The target is a Tyr recombinase domain-containing protein from Paenibacillus: MSRITKDELVLFISDLEKYEDIALLLCTFLGITREELSTLTVNSVLKDDLFLYDRDKTRVFNYNDTSEHQLLRSLLARMNEEEIRNISRNMDERFVRLGELINMKNMTFDYIRASGKEAGTF

The starting antibody Fv, numbered sequentially along its heavy (H:) and light (L:) chains, is: VH: QVQLKESGPGLVAPSQSLSITCTVSGFSLSTHFVSWIRQPPGKGLEWLGVINPDGDTHYNSAFLSRLSISKDNSKSQVFLKMNSLQTDDTAIYYCVRLKAGDDQVWGAGTTVTVSS VL: DVLMTQTPLSLPVSLGDQASISCRSSQSVLFFGEVNNLEWYLQKPGQSPQLLIYKAFYRASGVPDRFSGSGSGTDFTLKINRVEAEDLGLYYCFQTFKYPFTFGGGTKLEIK

Here is the predicted structure of the unmutated complex.
């Protein structure tokens, strides 16, 4: 099974309406973990960075000049507190539904994250 | 084999309501958007509205007060209702699966004539 | 609402001519600086519209390579390199960036 490419992902997300779904796909493709996603708030969203928490550890996710990074930066800046908290809500069910839109039966968090790794995003 | 098929009344009197059913096959209404588009005789295409997988709807501003789109996912049917028909509502009405990249599909259309 | 303005309204050609059709939107249809949510359709007489170009640039399956799309943001062009008889009909641009989705007014490609 071939991985989804960056270009395929960007075309796919341009057809989506919910910012939460777009952010979920982008964050996952960029190597943000389940735990980091579950703890996102508006306070995580900084002007040039994304502040991530994983229980005992914190890290700063720096946006670079790539299209996927700038897309995520612009998107998160437009989202309210509820939308940001919803990024991780029911993500496994949402990955299944999102996969159906592109005729992909097994789209999962792990599939999208692995695709991002193969594309060299992290 | 993705298909959409419109079924409508053909002839409708002015001031009456239009009801058209779009029956879909080969895809799920819980996953895909379905739009309604019409074309009056000798005129251009006119997007009427959409129903999303979650049941949310959006309508063309000109039709907002008299247009309703609904669906029944278990029957694979989408419904268009338009009130207060006038003769200029005569058109071919299409249901369409849009925003599937290269993978969009149009119904064959159903002609509705509004005449006494 | 995003207004889509097509020119020309009518485009008479001889077979083998190059044809260009313009579509201008009143607002940008460029998704986050990356993807133009702009489509081109051909409607042949007595038929449903068929997709030619999606995302401004990409030919739909089965569309000959004599069709090409260009432009970005607010200004888009459909080019037909060598017009064939099967290319005659009504051409529409269509934006799916912002509700309500809107068509251009159409361009009739016809024989001189």
């Amino acid at each position: 099974m071939s991985r989804i490419t960056k270009d395929e992902l960007v075309l796919f997300i341009s057809d989506l309406e919910k910012y939460e779904d777009i952010a979920l796909l982008l964050c996952t493709f960029l190597g943000i973990t389940r735990e980091e996603l579950s703890t996102l708030t508006v306070n995580s969203v900084l002007k040039d960075d994304l502040f991530l928490y994983d229980r005992d550890k914190t890290r700063v996710f720096n946006y670079n000049d790539t299209s996927e990074h700038q897309l995520l930066r612009s998107l998160l800046a437009r989202m309210n507190e509820e939308e940001i908290r919803n990024i991780s809500r029911n993500m496994d069910e949402r990955f299944v539904r999102l996969g159906e839109l592109i005729n992909m039966k097994n789209m999962t968090f792990d599939y999208i994250r692995a695709s991002g790794k193969e594309a060299g995003t992290f | 084999q993705v298909q959409l098929k419109e079924s409508g009344p053909g002839l409708v009197a002015p001031s009456q309501s239009l009801s058209i059913t779009c029956t879909v096959s080969g895809f799920s209404l819980s996953t895909h958007f379905v739009s309604w588009i019409r074309q009056p005789p000798g005129k251009g295409l006119e997007w009427l509205g959409v129903i999303n997988p979650d049941g949310d709807t959006h309508y063309n501003s000109a039709f907002l007060s008299r247009l309703s789109i609904s669906k029944d996912n278990s029957k694979s049917q989408v419904f268009l209702k338009m009130n207060s028909l006038q003769t200029d509502d005569t058109a071919i009405y299409y249901c369409v699966r849009l925003k599937a990249g290269d993978d969009q599909v149009w119904g064959a259309g159903t002609t509705v004539t509004v005449s006494s | 609402d995003v207004l889509m303005t097509q020119t020309p309204l009518s485009l008479p050609v001889s077979l083998g001519d190059q044809a260009s059709i313009s579509c201008r939107s009143s607002q940008s249809v460029l998704f986050f600086g990356e993807v133009n949510n702009l489509e081109w359709y051909l409607q042949k007489p007595g038929q449903s519209p068929q997709l030619l170009i999606y995302k401004a640039f990409y030919r739909a399956s089965g569309v000959p390579d004599r069709f090409s799309g260009s432009g970005s943001g607010t200004d888009f062009t459909l080019k037909i390199n060598r017009v064939e008889a099967e290319d005659l009909g009504l051409y529409y641009c269509f934006q799916t960036f912002k509700y309500p989705f809107t068509f251009g007014g159409g361009t009739k490609l016809e024989i001189k």

All structures and outcomes here are computed predictions about the interface, not measurements.

Trial 1 swaps in L:F31W, and predicted affinity turns out far lower than for the starting design. In CDR-L1, L:Phe31 rests against the target's Ile13, Ser14 and Ile22. With tryptophan, the complex cannot be placed reliably. The larger ring may be hard to accommodate in this particular design, but there are no dependable contacts to confirm that.

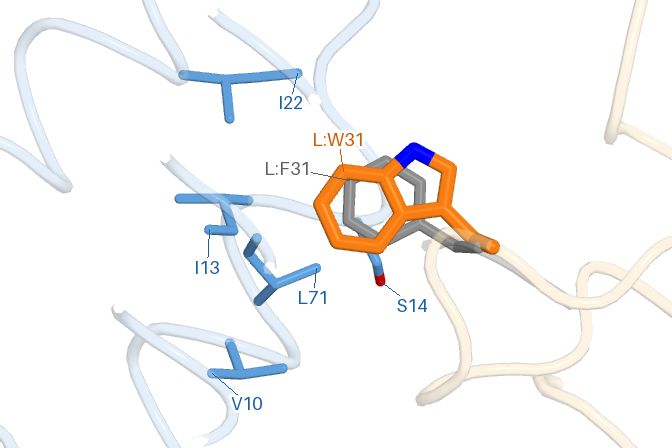
L:F31W is shown with the old side chain in gray, the new in orange, and target residues including Ile13, Ser14 and Ile22 in blue. These views use one predicted model apiece and draw its polar contacts as dashes; the text goes by what most predictions agree on, which may be fewer bonds.

In trial 2, incorporating L:F31S and L:V35I is predicted to reduce affinity sharply. Serine removes the aromatic ring, while isoleucine enlarges a CDR-L1 side chain that lies against target Val10, Leu11 and Ser14. Again, no trustworthy binding mode emerges. Lost hydrophobic packing is a plausible cause, though neither swap is tested alone.

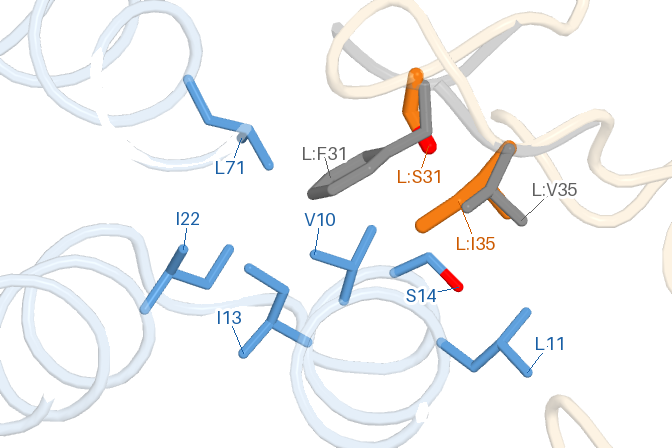
L:F31S and L:V35I are laid onto the earlier design's pose, near target Val10, Leu11, Ile13, Ser14 and Ile22.

The predicted effect of L:Y99E, in trial 3, is that binding gets much weaker. L:Tyr99 in CDR-L3 leans on target Glu17 and hydrogen-bonds to it. The variant's placement is uncertain, but glutamate would remove the ring and bring a negative charge beside Glu17, which probably repels it. The starting design remains the incumbent.

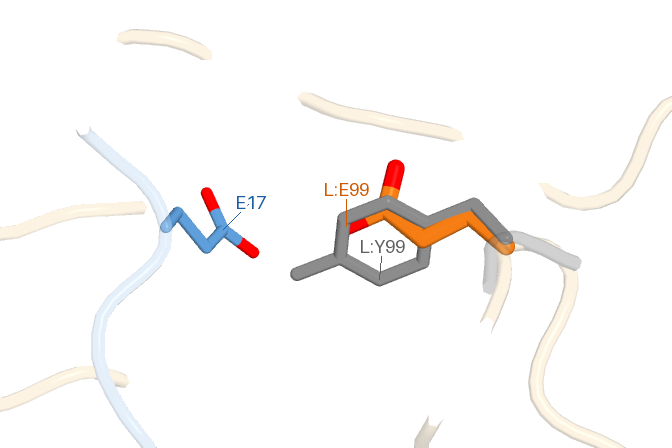
L:Y99E is shown with target Glu17.

Trial 4 introduces H:G101L, and as long as it is included, the binder is expected to outbind the incumbent by a wide margin. H:Gly101 in CDR-H3 only grazes target Asp15. Leucine reaches target Leu11, and its backbone hydrogen-bonds to Asp15. Elsewhere, L:Glu34 gains contact with target Leu71. Covering a hydrophobic helix residue probably helps, and replacing glycine may also steady the loop. This variant becomes the incumbent.

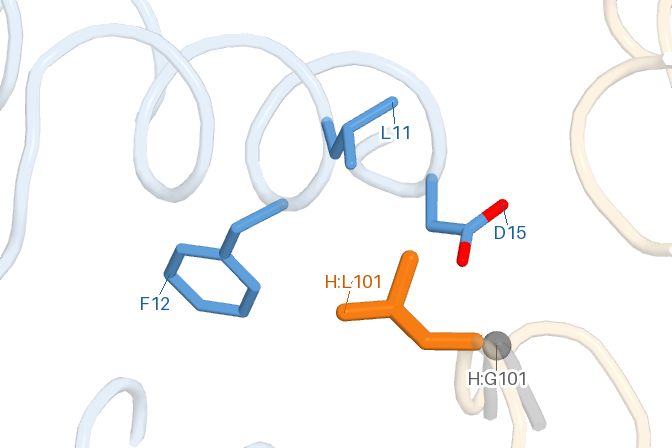
H:G101L is shown with target Leu11, Phe12 and Asp15.

Computationally, the trial 5 binder, carrying H:L101H, binds less favorably than the incumbent. Histidine gives up both the packing against target Leu11 and the backbone hydrogen bond, and merely brushes Asp15, as glycine does. This suggests that the site rewards leucine's shape and nonpolar character more than bulk alone. Leucine stays.

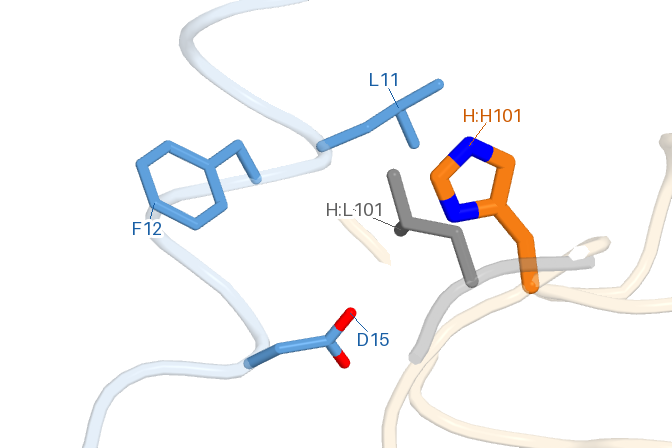
H:L101H is shown with target Leu11, Phe12 and Asp15.

With H:T31S and L:N37Q in place for trial 6, the target is predicted to be engaged better than by the incumbent. In CDR-H1, serine keeps threonine's hydrogen bond to target Glu100 but sheds its packing against target Glu100 and Leu101. In CDR-L1, glutamine keeps asparagine's hydrogen bond to the backbone of target Ser14, and the longer side chain also presses against that residue. H:Lys99 gains contact with target Glu17. The added packing may outweigh what is lost, but the credit cannot be assigned to either swap. Both carry forward.

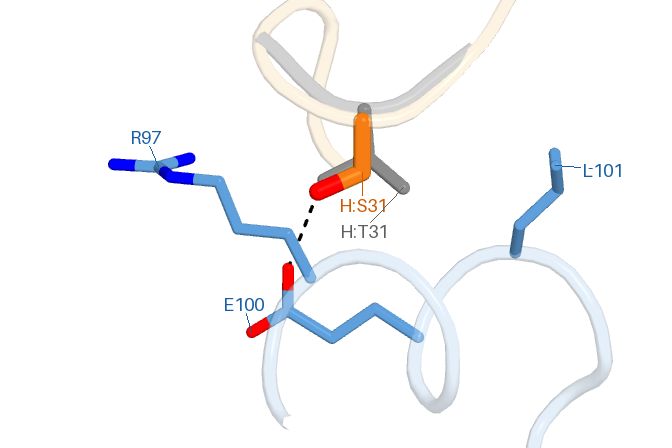
H:T31S is shown with target Arg97, Glu100 and Leu101.

In trial 7, modelled affinity following L:F31P turns out far lower. The incumbent's L:Phe31 touches target Ile13 and Ser14, whereas the proline variant finds no convincing position on the target. Proline lacks the reach of an aromatic ring and restricts the backbone, and either could disturb CDR-L1. The swap is dropped.

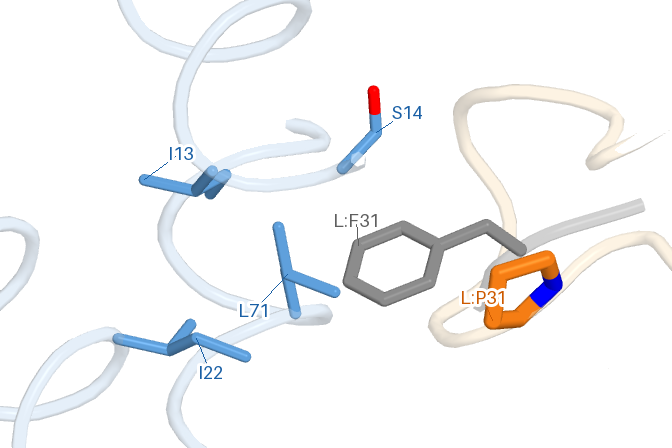
L:F31P is shown with target Ile13, Ser14, Ile22 and Leu71.

Trial 8 incorporates L:F31W into the current incumbent, where it is predicted to boost affinity. Tryptophan retains phenylalanine's contacts with target Ile13 and Ser14 and extends to Ile22 and Leu71, so the broader ring seems to cover this hydrophobic patch more fully. H:Lys99 gains a hydrogen bond to the backbone of target Asp15, while L:Gln37 loses its packing against Ser14. The swap is kept.

The same swap fares very badly in trial 1, and the only sequence differences are H:G101L, H:T31S and L:N37Q. These may secure a binding mode that accommodates tryptophan, though which of them matters is unresolved.

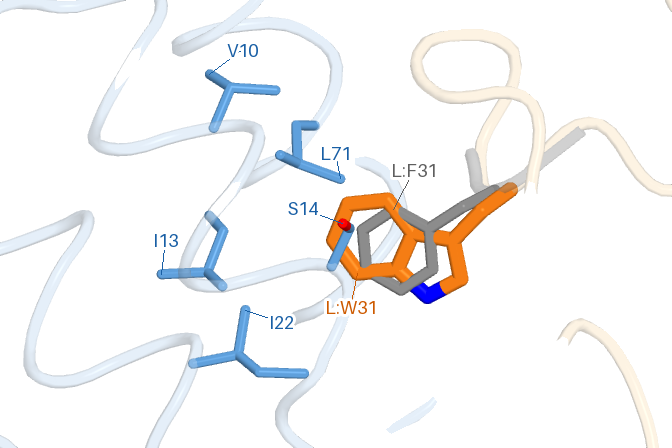
L:F31W is shown with target Val10, Ile13, Ser14, Ile22 and Leu71.

Trial 9 pairs H:S28H with L:W31Y, and the predicted effect is weaker binding. In CDR-H1, histidine hydrogen-bonds to target Glu100, which serine hardly reaches. Tyrosine holds on to target Ile13 and Ser14 but lets go of Ile22 and Leu71. Neighboring L:Phe32 trades target Tyr19 and Leu75 for Gln70, H:Asp103 loses its hydrogen bond to target Asn103, and L:Gln37 regains its Ser14 packing. Reduced hydrophobic coverage may outweigh the new hydrogen bond, but the swaps are not tested separately. Neither is kept.

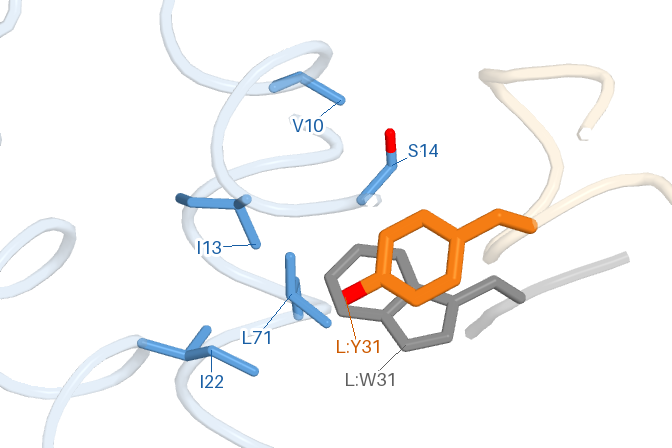
L:W31Y is shown with target Val10, Ile13, Ser14, Ile22 and Leu71.

With H:F33Y included in trial 10, the binder is expected to track the incumbent closely. Either ring at this CDR-H1 position lies against target Glu17, and tyrosine also touches target Leu101. The extra contact brings no clear benefit, so the hydroxyl appears to be merely tolerated. Phenylalanine stays.

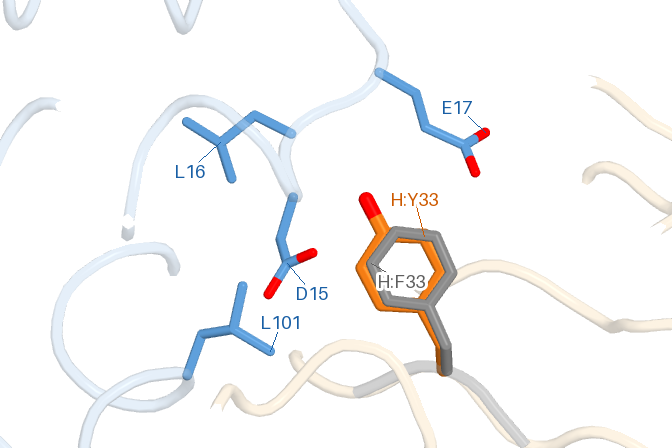
H:F33Y is shown with target Asp15, Leu16, Glu17 and Leu101.

In trial 11, the binder carrying L:Y99F is computed to bind less favorably than the incumbent. The ring still meets target Glu17, but without the hydroxyl it cannot hydrogen-bond there. H:Lys99 also loses its salt bridge to Glu17, and a new hydrogen bond from H:His58 to that residue apparently does not compensate. Together with L:Y99E, this points to a preference for a neutral hydrogen-bond donor facing the carboxylate. Tyrosine is retained.

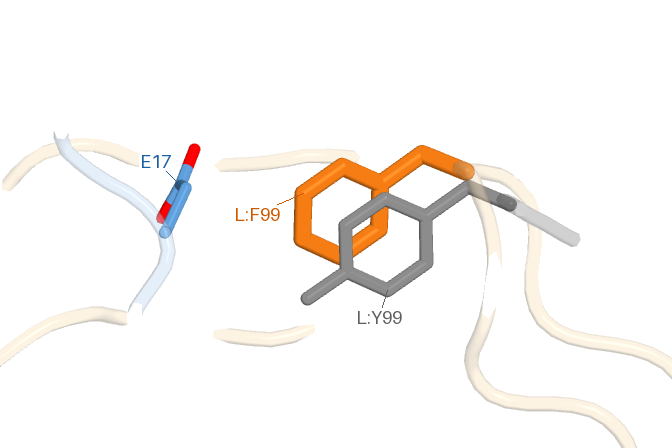
L:Y99F is shown with target Glu17.

With H:D103L in place for trial 12, the target is predicted to be engaged about as well as by the incumbent. This CDR-H3 position exchanges a hydrogen bond to target Asn103 for nonpolar contact with Ile102. H:Leu101 picks up target Phe12, while H:Lys99 loses its hydrogen bond to the Asp15 backbone. The polar losses and packing gains seem to cancel, and the incumbent stands.

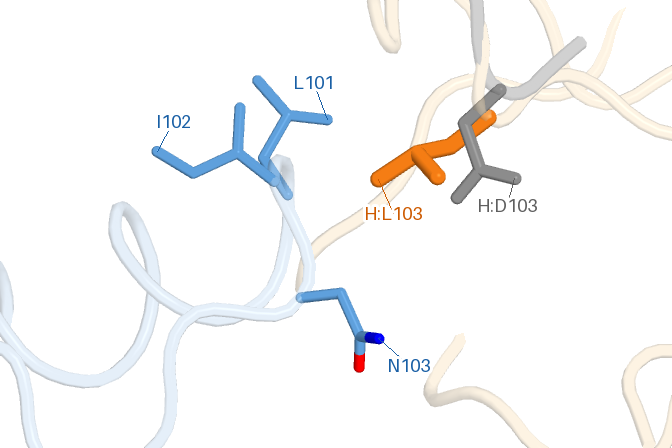
H:D103L is shown with target Leu101, Ile102 and Asn103.

In trial 13, computed affinity following H:D103E turns out essentially unchanged. Glutamate preserves the charge but loses the hydrogen bond to target Asn103 and makes no lasting contact of its own. That bond therefore seems to contribute little. Aspartate stays.

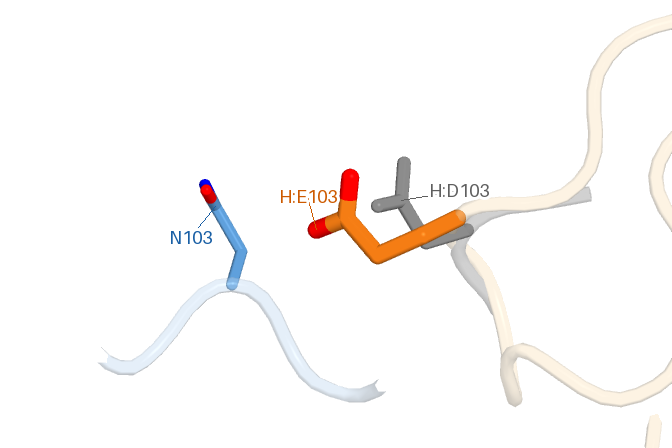
H:D103E is shown with target Asn103.

Incorporating L:V35Y in trial 14 is predicted to reduce affinity. Valine sits against target Leu11 and Ser14, and tyrosine adds Val10. However, L:Trp31 loses target Ile22, L:Glu34 shifts its packing from target Ser67 to Val10, and H:His32 loses its hydrogen bond to the backbone of target Glu100. The bulky ring may make its extra contact by nudging the rest of the interface out of position. The swap is not kept.

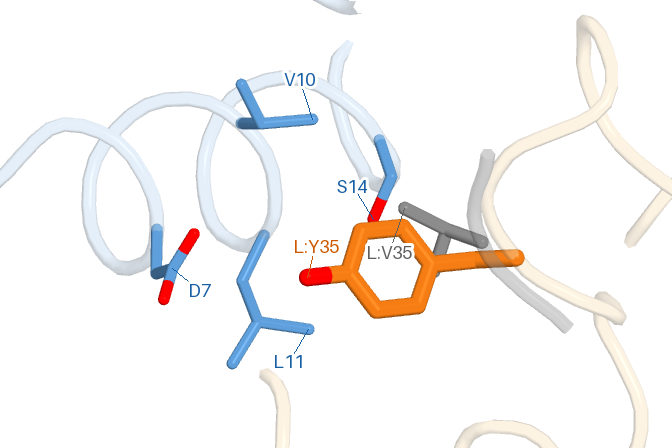
L:V35Y is shown with target Asp7, Val10, Leu11 and Ser14.

The best design overall comes from trial 8 and carries H:T31S, H:G101L, L:F31W and L:N37Q. Its interface is modelled with confidence, and it is predicted to bind far better than the starting design: VH: QVQLKESGPGLVAPSQSLSITCTVSGFSLSSHFVSWIRQPPGKGLEWLGVINPDGDTHYNSAFLSRLSISKDNSKSQVFLKMNSLQTDDTAIYYCVRLKALDDQVWGAGTTVTVSS VL: DVLMTQTPLSLPVSLGDQASISCRSSQSVLWFGEVNQLEWYLQKPGQSPQLLIYKAFYRASGVPDRFSGSGSGTDFTLKINRVEAEDLGLYYCFQTFKYPFTFGGGTKLEIK

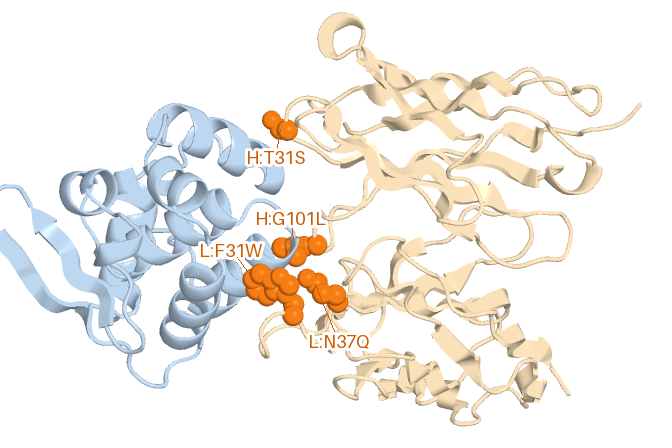
The final complex is shown with the target in pale blue, the binder in pale orange and the side chains that differ from the start as orange spheres.

The predictions favor a binder that covers the target's hydrophobic helix surfaces and pairs with the charged residues beside them. The clearest gain comes from H:Leu101, which joins L:Val35 and L:Tyr58 around target Leu11. L:Trp31 spans target Ile13, Ile22 and Leu71, although it is favored only in the design carrying the other retained swaps. Next to it, L:Phe32 covers target Tyr19, Leu71 and Leu75.

On the polar side, target Glu17 appears to want donors and positive charge, supplied by L:Tyr99, H:Asn52 and H:Lys99. L:Gln37 and H:Ser31, favored as a pair, hydrogen-bond to the target's Ser14 backbone and Glu100, respectively. Salt bridges from L:Lys55 to target Asp15 and from H:Asp54 to target Lys18 appear in both the starting and final designs, but no swap tests them. There is room to vary H:Asp103, and H:Phe33 accepts tyrosine.

The predictions argue against glycine or histidine in place of H:Leu101, proline in place of L:Trp31, a bulky ring in place of L:Val35, and replacing L:Tyr99 with an acid or a ring that lacks the hydroxyl.